# Antibody Fv variants against a Chryseobacterium muconolactone isomerase domain-containing protein

The target, a muconolactone isomerase domain-containing protein from Chryseobacterium, or possibly one domain of it: MIKMKTVIANVINDLAKIPNLDELMPKEMARATELVEQGTLKHLFIKDDHMGAVLVLANVNAEEAKKVMESFPMFPHFQEIIYTETEQSF

The starting antibody Fv: VH: QVQLVQSGAEVKKPGSSVKVSCKASGYTFSESIIHWVRQAPGQGLEWMGIILLQLDKTYYNQRFKGRVTITADESTSTAYMELSSLRSEDTAVYYCARVDTDNSARVYWGQGTLVTVSS VL: DIVMTQTPLSLSVTPGQPASISCRSSQSLLDSSGDTILHWYLQKPGQSPQLLIYKVSDRVSGVPDRFSGSGSGTDFTLKISRVEAEDVGVYYCMQKLQIPDTFGQGTKLEIK

Predicted structure:
């Protein structure tokens, strides 16, 4: 069994500052769905202050994780993404 | 072997509700991704919504204006689609479909459930 | 919603002859990663739909190579180089670029 390499993407984002949110949100939801269907997006946590989200990305290295995050329609509007390389222990 | 077995055909009166079940076997249900699609007689396919158990998220086609509710029961490995305020135009075959997380090009479909809404 | 429009809605083809089905979307299906999120389904008579081609041109495992998909942006084509009796059914294009997923009206393929 190959150990699962994971990357935690901590997104800092303010939805109120995103132009065309109504046009982007349906595409954002569809992209998240595709990533779950591919087995890449394992968990999505919405921050309590609603200023972003935390994503758990599986079977990727840091460079691949950056490309995954860049594939979100809202990526150009994210204020910051902090990546932490991890290994799932259980 | 992945299988999706749906509940049997139903005849409903206008204004009532129907709840169609989709029992899954042969895979880990807690990671299931289940779409619901319907097909009116002689018509094309219409996407109704999706439940993403891994994320605890459900998305709906707004065309149904809150009439559809998709849920799951992990203890029985069963997904449900409930459509309320039934109209004659809701007469259709209702399908569940599961995407394989190991190979997203692989999609498993239930056998379909005919729901007839009689006037 | 992204509207998917198929032409023709019906085809009657002599076995061994080619068939071509057009699908047009109301907006580009190119995503920000460079993929085009257009899929083709086949529904054989009395059966549930089955995925035939994904991302414009990628055949699902076990799909014969006489099926090919092409296109970009808003214009897409499914071709069958030599139609066989087992190819009868209704073909749907479908997009997953944005929720809700939407299908074309379907193209019924019959053998003459």
């Amino acid at each position: 069994m190959i150990k699962m390499k994971t990357v935690i993407a901590n997104v800092i984002n303010d939805l109120a500052k995103i132009p065309n949110l109504d046009e982007l949100m349906p595409k954002e939801m569809a992209r998240a769905t595709e990533l779950v269907e591919q087995g890449t997006l394992k968990h999505l946590f919405i921050k309590d202050d609603h200023m972003g989200a935390v994503l758990v990305l599986a079977n990727v290295n840091a460079e691949e994780a950056k490309k995954v995050m860049e594939s979100f329609p809202m990526f150009p509007h994210f204020q910051e993404i902090i990546y932490t390389e991890t290994e799932q222990s259980f | 072997q992945v299988q999706l077995v749906q509940s049997g055909a139903e005849v409903k009166k206008p204004g009532s509700s129907v709840k169609v079940s989709c029992k899954a076997s042969g895979y880990t249900f807690s990671e299931s991704i289940i779409h619901w699609v319907r097909q009116a007689p002689g018509q094309g396919l219409e996407w109704m919504g999706i439940i993403l158990l891994q994320l605890d998220k459900t998305y709906y086609n707004q065309r149904f204006k809150g009439r559809v509710t998709i849920t799951a029961d992990e203890s029985t490995s069963t997904a449900y689609m409930e459509l309320s305020s039934l109209r004659s135009e809701d007469t259709a075959v209702y399908y569940c479909a599961r995407v394989d997380t190991d190979n997203s090009a692989r999609v498993y479909w239930g056998q379909g459930t005919l729901v007839t809404v009689s006037s | 919603d992204i509207v998917m429009t198929q032409t023709p809605l019906s085809l009657s083809v002599t076995p061994g002859q080619p068939a071509s089905i057009s699908c047009r979307s109301s907006q580009s299906l190119l995503d920000s990663s460079g993929d085009t999120i257009l899929h083709w389904y086949l529904q054989k008579p009395g059966q549930s739909p089955q995925l035939l081609i994904y991302k414009v041109s990628d055949r699902v495992s076990g799909v014969p190579d006489r099926f090919s998909g092409s296109g970009s942006g808003t214009d897409f084509t499914l071709k069958i180089s030599r139609v066989e009796a087992e190819d009868v059914g209704v073909y749907y294009c479908m997009q997953k670029l944005q929720i809700p997923d939407t299908f074309g009206q379907g193209t019924k393929l019959e053998i003459k």

The Fv sits on a target helix that carries Pro26, Lys27, Met29, Ala30, Thr33, Val36 and Glu37. Its heavy chain (VH) also reaches target Leu41 and the strand residues Lys42 to Leu44, while its light chain (VL) reaches target Ser71.

Antibody residues are marked VH or VL, and numbering runs sequentially along each chain instead of following an antibody scheme. Each round is compared with the reference, the best design up to that point. Every structure and every shift in binding described here is a prediction, with no measurement behind it.

## Round 1: VH Y59T

VH Y59T, in CDR-H2, is expected to reduce affinity, so the starting design remains the reference. VH Tyr59 lies against target Met29, and with threonine the Fv has no reliably predicted position. Aromatic rings pair well with methionine, and threonine is probably too short to cover the same surface.

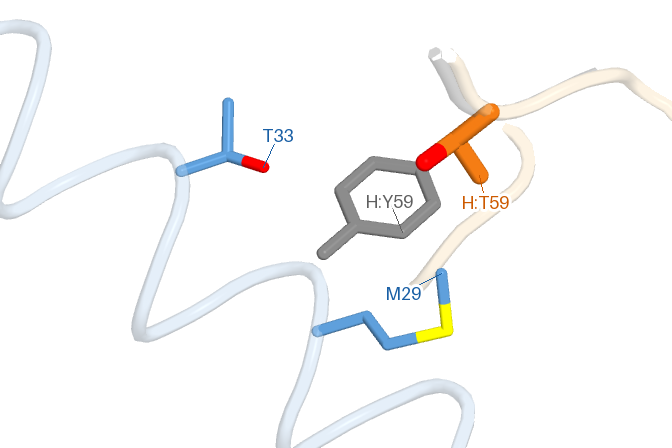
VH Y59T beside target Met29 and Thr33, with the old side chain in gray, the new one in orange and target residues in blue. Only one of the repeated predictions is pictured each time, with dashes for its possible hydrogen bonds; only those that persist from model to model count as bonds in the text.

## Round 2: VL K96G

With VL K96G, in CDR-L3, the modelled interaction gets much weaker, and the change is dropped. VL Lys96 forms a salt bridge with target Glu37. Glycine removes both the charge and the side chain that delivers it, which may be why no dependable complex emerges.

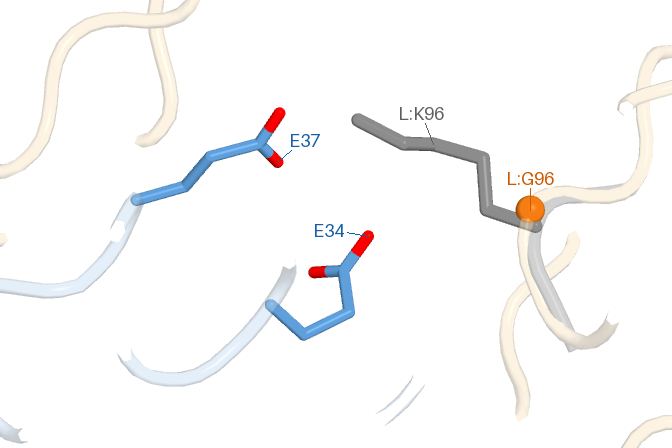
VL K96G laid onto the reference pose, near target Glu34 and Glu37.

## Round 3: VL K96I

VL K96I leaves the Fv less likely to bind, by the model, and lysine stays. Isoleucine cannot form the salt bridge to target Glu37, and the variant's placement is uncertain. The penalty is smaller than with glycine, perhaps because isoleucine replaces some of lysine's hydrocarbon bulk.

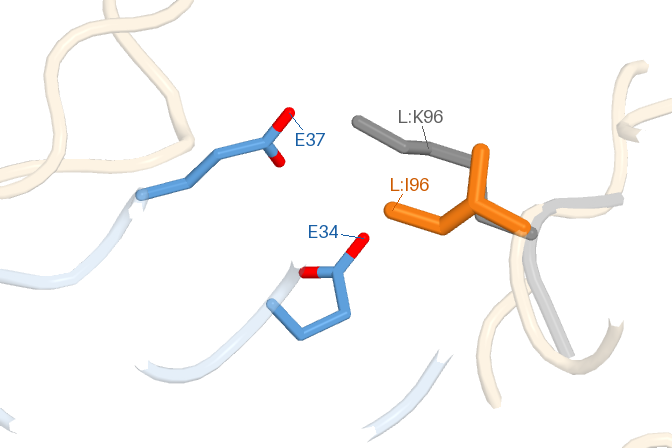
VL K96I superposed on the reference pose, with target Glu34 and Glu37.

## Round 4: VH I33R

The modelled interface deteriorates sharply with VH I33R, in CDR-H1, and the reference stands. VH Ile33 rests against target Val36 and Glu37, whereas the arginine variant cannot be placed with confidence. A positive charge near a glutamate looks attractive, but arginine may be too long to fit so close to the helix.

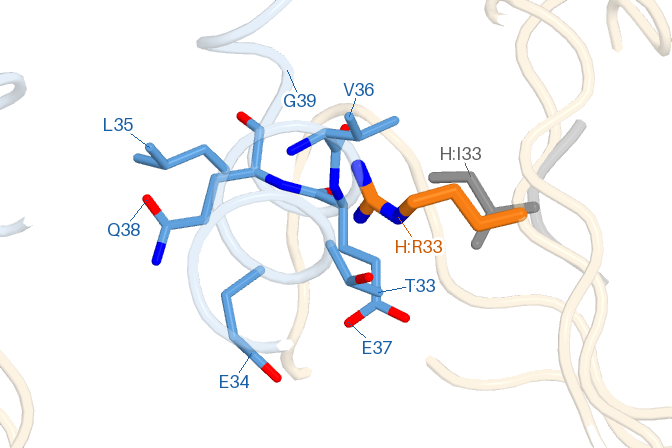
VH I33R laid onto the reference pose, along target Thr33 to Gly39.

## Round 5: VL S33A

VL S33A, in CDR-L1, is expected to enhance affinity, and this variant becomes the reference. VL Ser33 only grazes target Ser71, and alanine makes similarly faint contact with target Arg31 and Ser71. These contacts do not explain the gain. One possibility is that the serine hydroxyl gives up water at the edge of the interface without finding a good partner in return.

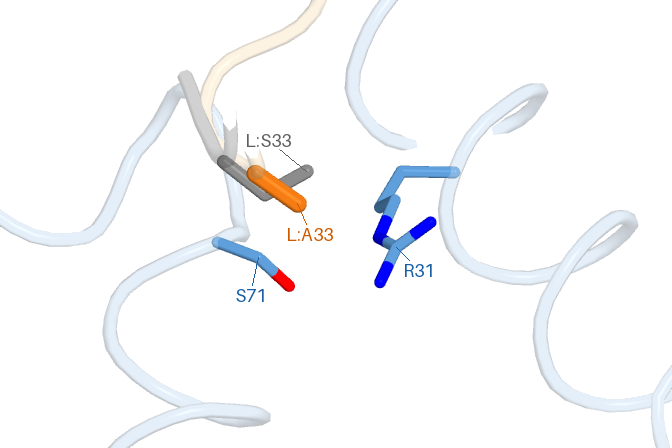
VL S33A next to target Arg31 and Ser71.

## Round 6: VH S104P

Predicted affinity holds about steady with VH S104P, in CDR-H3, and the reference keeps its serine. VH Ser104 sits against target Glu37, while proline only brushes it. Loosening this contact has little apparent cost, which suggests that not every neighbour of the glutamate matters equally.

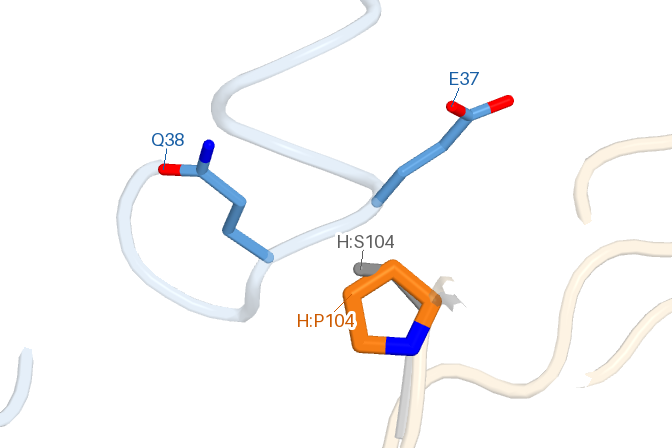
VH S104P beside target Glu37 and Gln38.

## Round 7: VL K96F

By the model, the Fv is far less likely to bind with VL K96F, which is set aside. The lysine that pairs with target Glu37 gives way to an uncharged ring, and no trustworthy pose results. Phenylalanine probably adds a poor fit to the loss of the salt bridge.

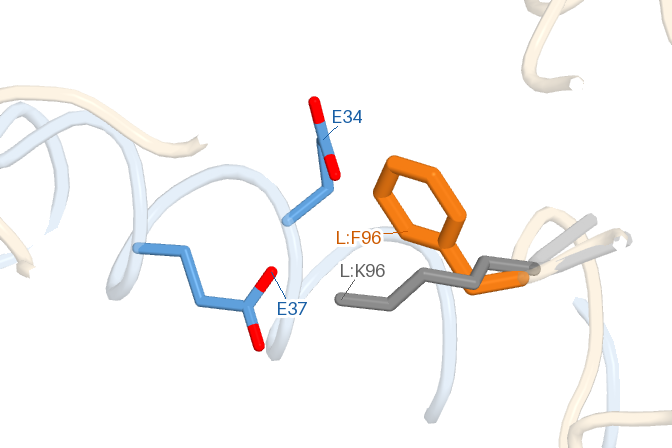
VL K96F overlaid on the reference pose, near target Glu34 and Glu37.

## Round 8: VH Q54Y

VH Q54Y, in CDR-H2, makes the modelled interaction much weaker and is not kept. VH Gln54 lies against target Lys42 and hydrogen bonds to its backbone, whereas the variant's contacts cannot be assigned reliably. A bond to a strand's backbone needs a particular distance and angle, which the longer, stiffer tyrosine is unlikely to match.

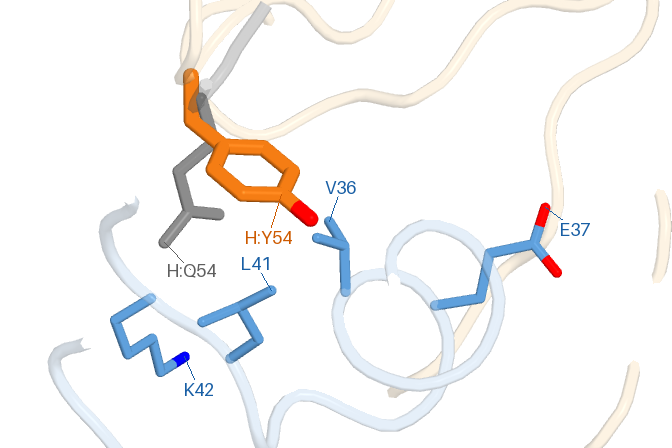
VH Q54Y laid onto the reference pose, among target Val36, Glu37, Leu41 and Lys42.

## Round 9: VH Y59S + VL L97K

Together, VH Y59S + VL L97K are expected to reduce affinity greatly, and neither is carried forward. In the reference, VH Tyr59 covers target Met29, and VL Leu97 in CDR-L3 just reaches target Lys27 and Ala30. The double variant has no convincing pose. Serine may fall short of the methionine, as suspected for threonine, and the new lysine may repel target Lys27, but the two effects cannot be separated.

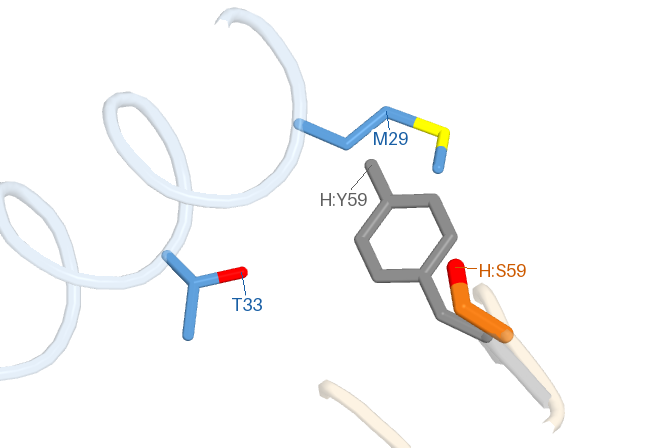
VH Y59S superposed on the reference pose, with target Met29 and Thr33.

## Round 10: VL L97P

Under VL L97P the modelled interface deteriorates severely, so leucine is retained. Its light contacts with target Lys27 and Ala30 seem too minor to explain the loss of a dependable pose. Proline restricts the backbone and lacks an amide hydrogen, so it may distort the loop that positions VL Lys96, Gln98 and Ile99.

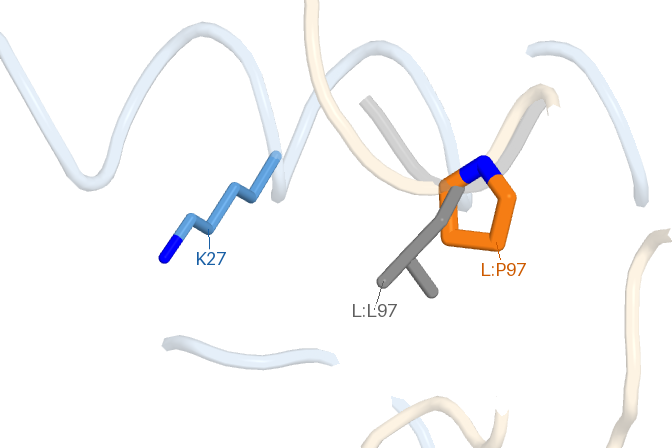
VL L97P near target Lys27.

## Round 11: VL I99N

A large reduction in affinity is expected from VL I99N, in CDR-L3, and the reference is unchanged. VL Ile99 makes a main-chain hydrogen bond with the backbone of target Pro26 and nestles against target Met29 and Ala30. The variant's binding mode is unresolved. Asparagine could in principle keep the backbone bond, so the likelier problem is a small polar group on a hydrophobic patch.

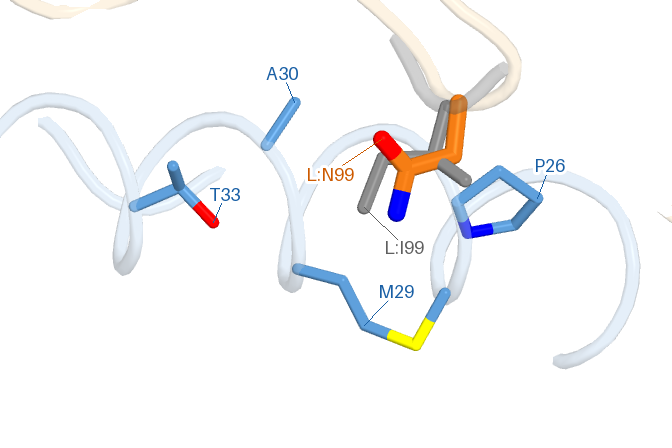
VL I99N laid onto the reference pose, facing target Pro26, Met29, Ala30 and Thr33.

## Round 12: VL K96Y

The modelled interaction gets far weaker with VL K96Y, and lysine again stays. Tyrosine offers target Glu37 no salt bridge, and the complex is not confidently predicted. Its hydroxyl could donate a hydrogen bond, yet it fares much like phenylalanine, suggesting that a polar tip cannot stand in for a flexible, charged side chain.

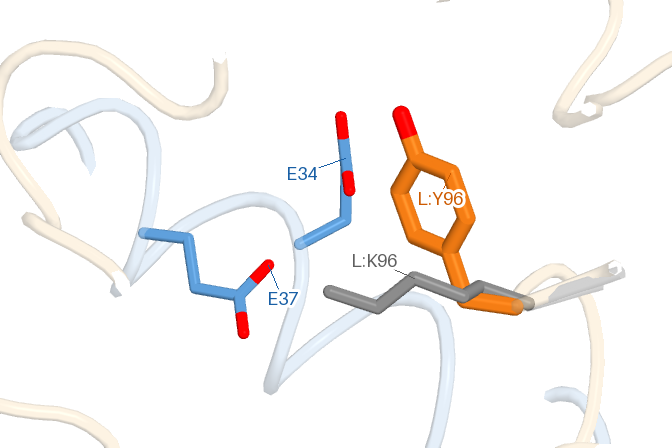
VL K96Y overlaid on the reference pose, beside target Glu34 and Glu37.

## Round 13: VL I37Q

VL I37Q, in CDR-L1, is expected to enhance affinity greatly, and it joins VL S33A in the reference. VL Ile37 has no consistent contact with the target, but glutamine hydrogen bonds to target Glu34. Elsewhere, VL Leu97 now settles against target Lys27.

An amide can donate a hydrogen bond to a carboxylate, which isoleucine's side chain cannot do. The gain plausibly comes from giving the glutamate a partner, helped by the closer packing in CDR-L3.

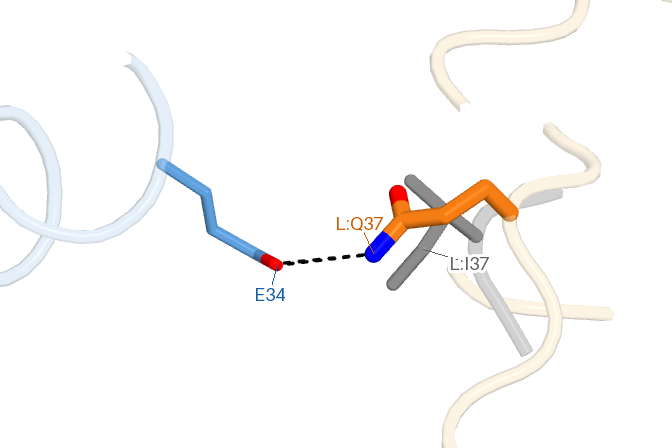
VL I37Q with target Glu34.

## Round 14: VL Q37Y

VL Q37Y makes binding much less likely, by the model, so glutamine is kept. The amide that bonds to target Glu34 is gone, and the Fv can no longer be positioned reliably. Tyrosine is also a hydrogen bond donor, so size and geometry appear to matter here as well as polarity.

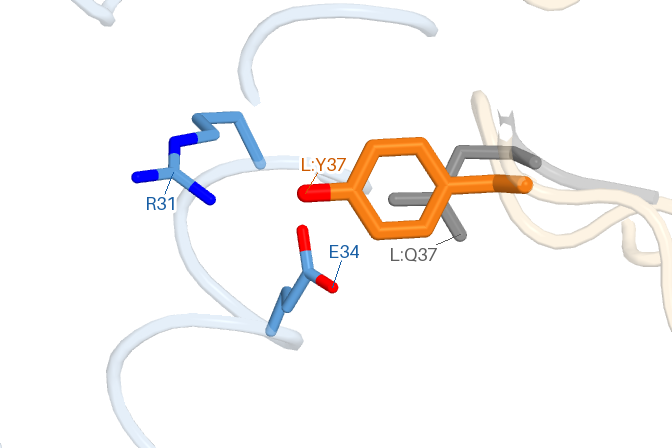
VL Q37Y laid onto the reference pose, near target Arg31 and Glu34.

## Round 15: VL I99R

With VL I99R, expected affinity is about the same, and the reference retains isoleucine. The predicted pose, however, is different. Where VL Ile99 engages target Pro26, Met29 and Ala30, arginine hydrogen bonds to the backbone of target Leu15, Ala16 and Ile18 and lies against target Ala16 and Leu21. The tie therefore compares two binding modes and does not show that arginine suits the original patch.

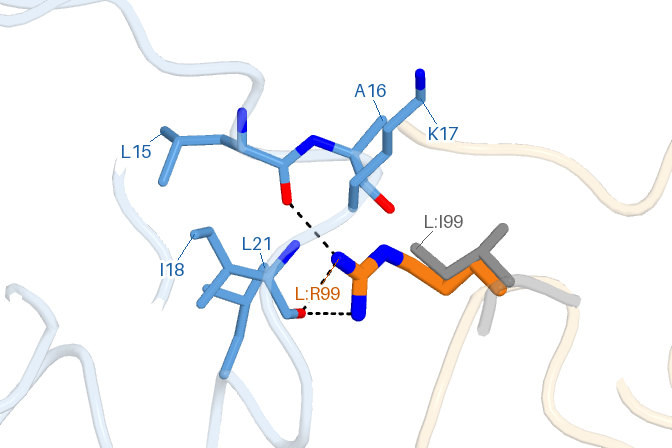
VL I99R with the reference Fv laid onto the new pose, near target Leu15 to Ile18 and Leu21.

## Round 16: VH I33A + VH K57M

The modelled interface improves with VH I33A + VH K57M, and both changes enter the reference. VH Ala33 gives up isoleucine's packing against target Val36 and Glu37, keeping only a faint touch on the glutamate. VH Ser104 also loses its packing against target Glu37. In CDR-H2, VH Lys57 only skims target Leu44 and Ile46, whereas methionine fits against target Leu44.

A flexible, nonpolar side chain suits a leucine surface, and alanine may ease crowding by the helix. Neither change is tested alone, so the credit belongs to the pair.

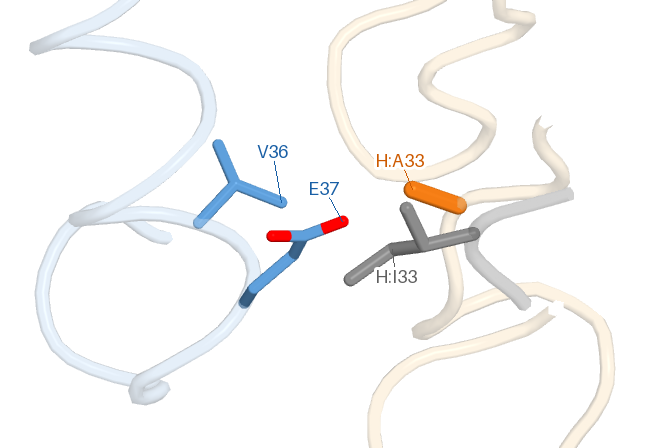
VH I33A beside target Val36 and Glu37.

## The resulting design: VH I33A + VH K57M + VL S33A + VL I37Q

The best design of the series is the reference after round 16: VH: QVQLVQSGAEVKKPGSSVKVSCKASGYTFSESAIHWVRQAPGQGLEWMGIILLQLDMTYYNQRFKGRVTITADESTSTAYMELSSLRSEDTAVYYCARVDTDNSARVYWGQGTLVTVSS VL: DIVMTQTPLSLSVTPGQPASISCRSSQSLLDSAGDTQLHWYLQKPGQSPQLLIYKVSDRVSGVPDRFSGSGSGTDFTLKISRVEAEDVGVYYCMQKLQIPDTFGQGTKLEIK

It is predicted to bind much more strongly than the starting Fv, and its interface is modelled with confidence. Target Glu37 is held by VL Lys96, VH His35 and VH Val99. Target Glu34 takes a hydrogen bond from VL Gln37 and forms a salt bridge with VL Lys55, although the like charges of VL Asp31 and Asp35 lie close by.

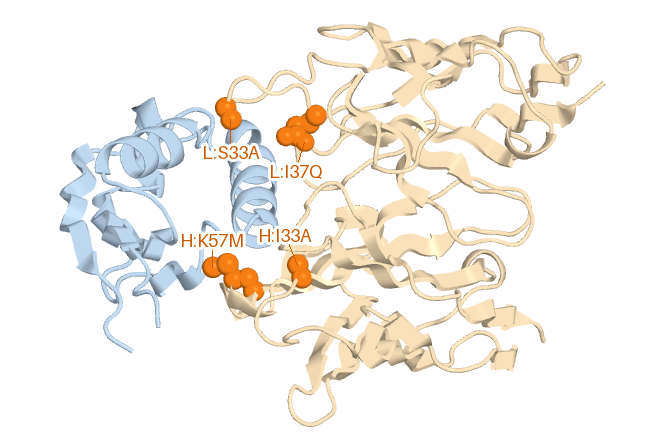
The whole final complex, with the target in pale blue, the Fv in pale orange and side chains that differ from the start as orange spheres.

## What this target wants from a binder

The predictions favor well-fitted polar partners for the helix's glutamates: VL Lys96 for target Glu37 and VL Gln37 for target Glu34. On the strand, they favor keeping VH Gln54, whose amide reaches the backbone of target Lys42.

Around these anchors they favor hydrophobic packing, with aromatic VH Tyr59 on target Met29 and aliphatic VL Ile99 on target Met29 and Ala30. Alanine is preferred to serine at VL position 33, and VH Met57 against target Leu44 is favored in combination with the small VH Ala33. VH Leu55 and VL Gln98 also contact the target in both the starting and final models, but their importance is untested.

The predictions argue against removing the charge at VL position 96, and against aromatic rings there, at VL position 37 or at VH position 54. They also disfavor arginine at VH position 33, a small polar residue at VH position 59, proline at VL position 97 and asparagine at VL position 99. A complementary charge or hydrogen bond donor appears to help only when its side chain also fits the space.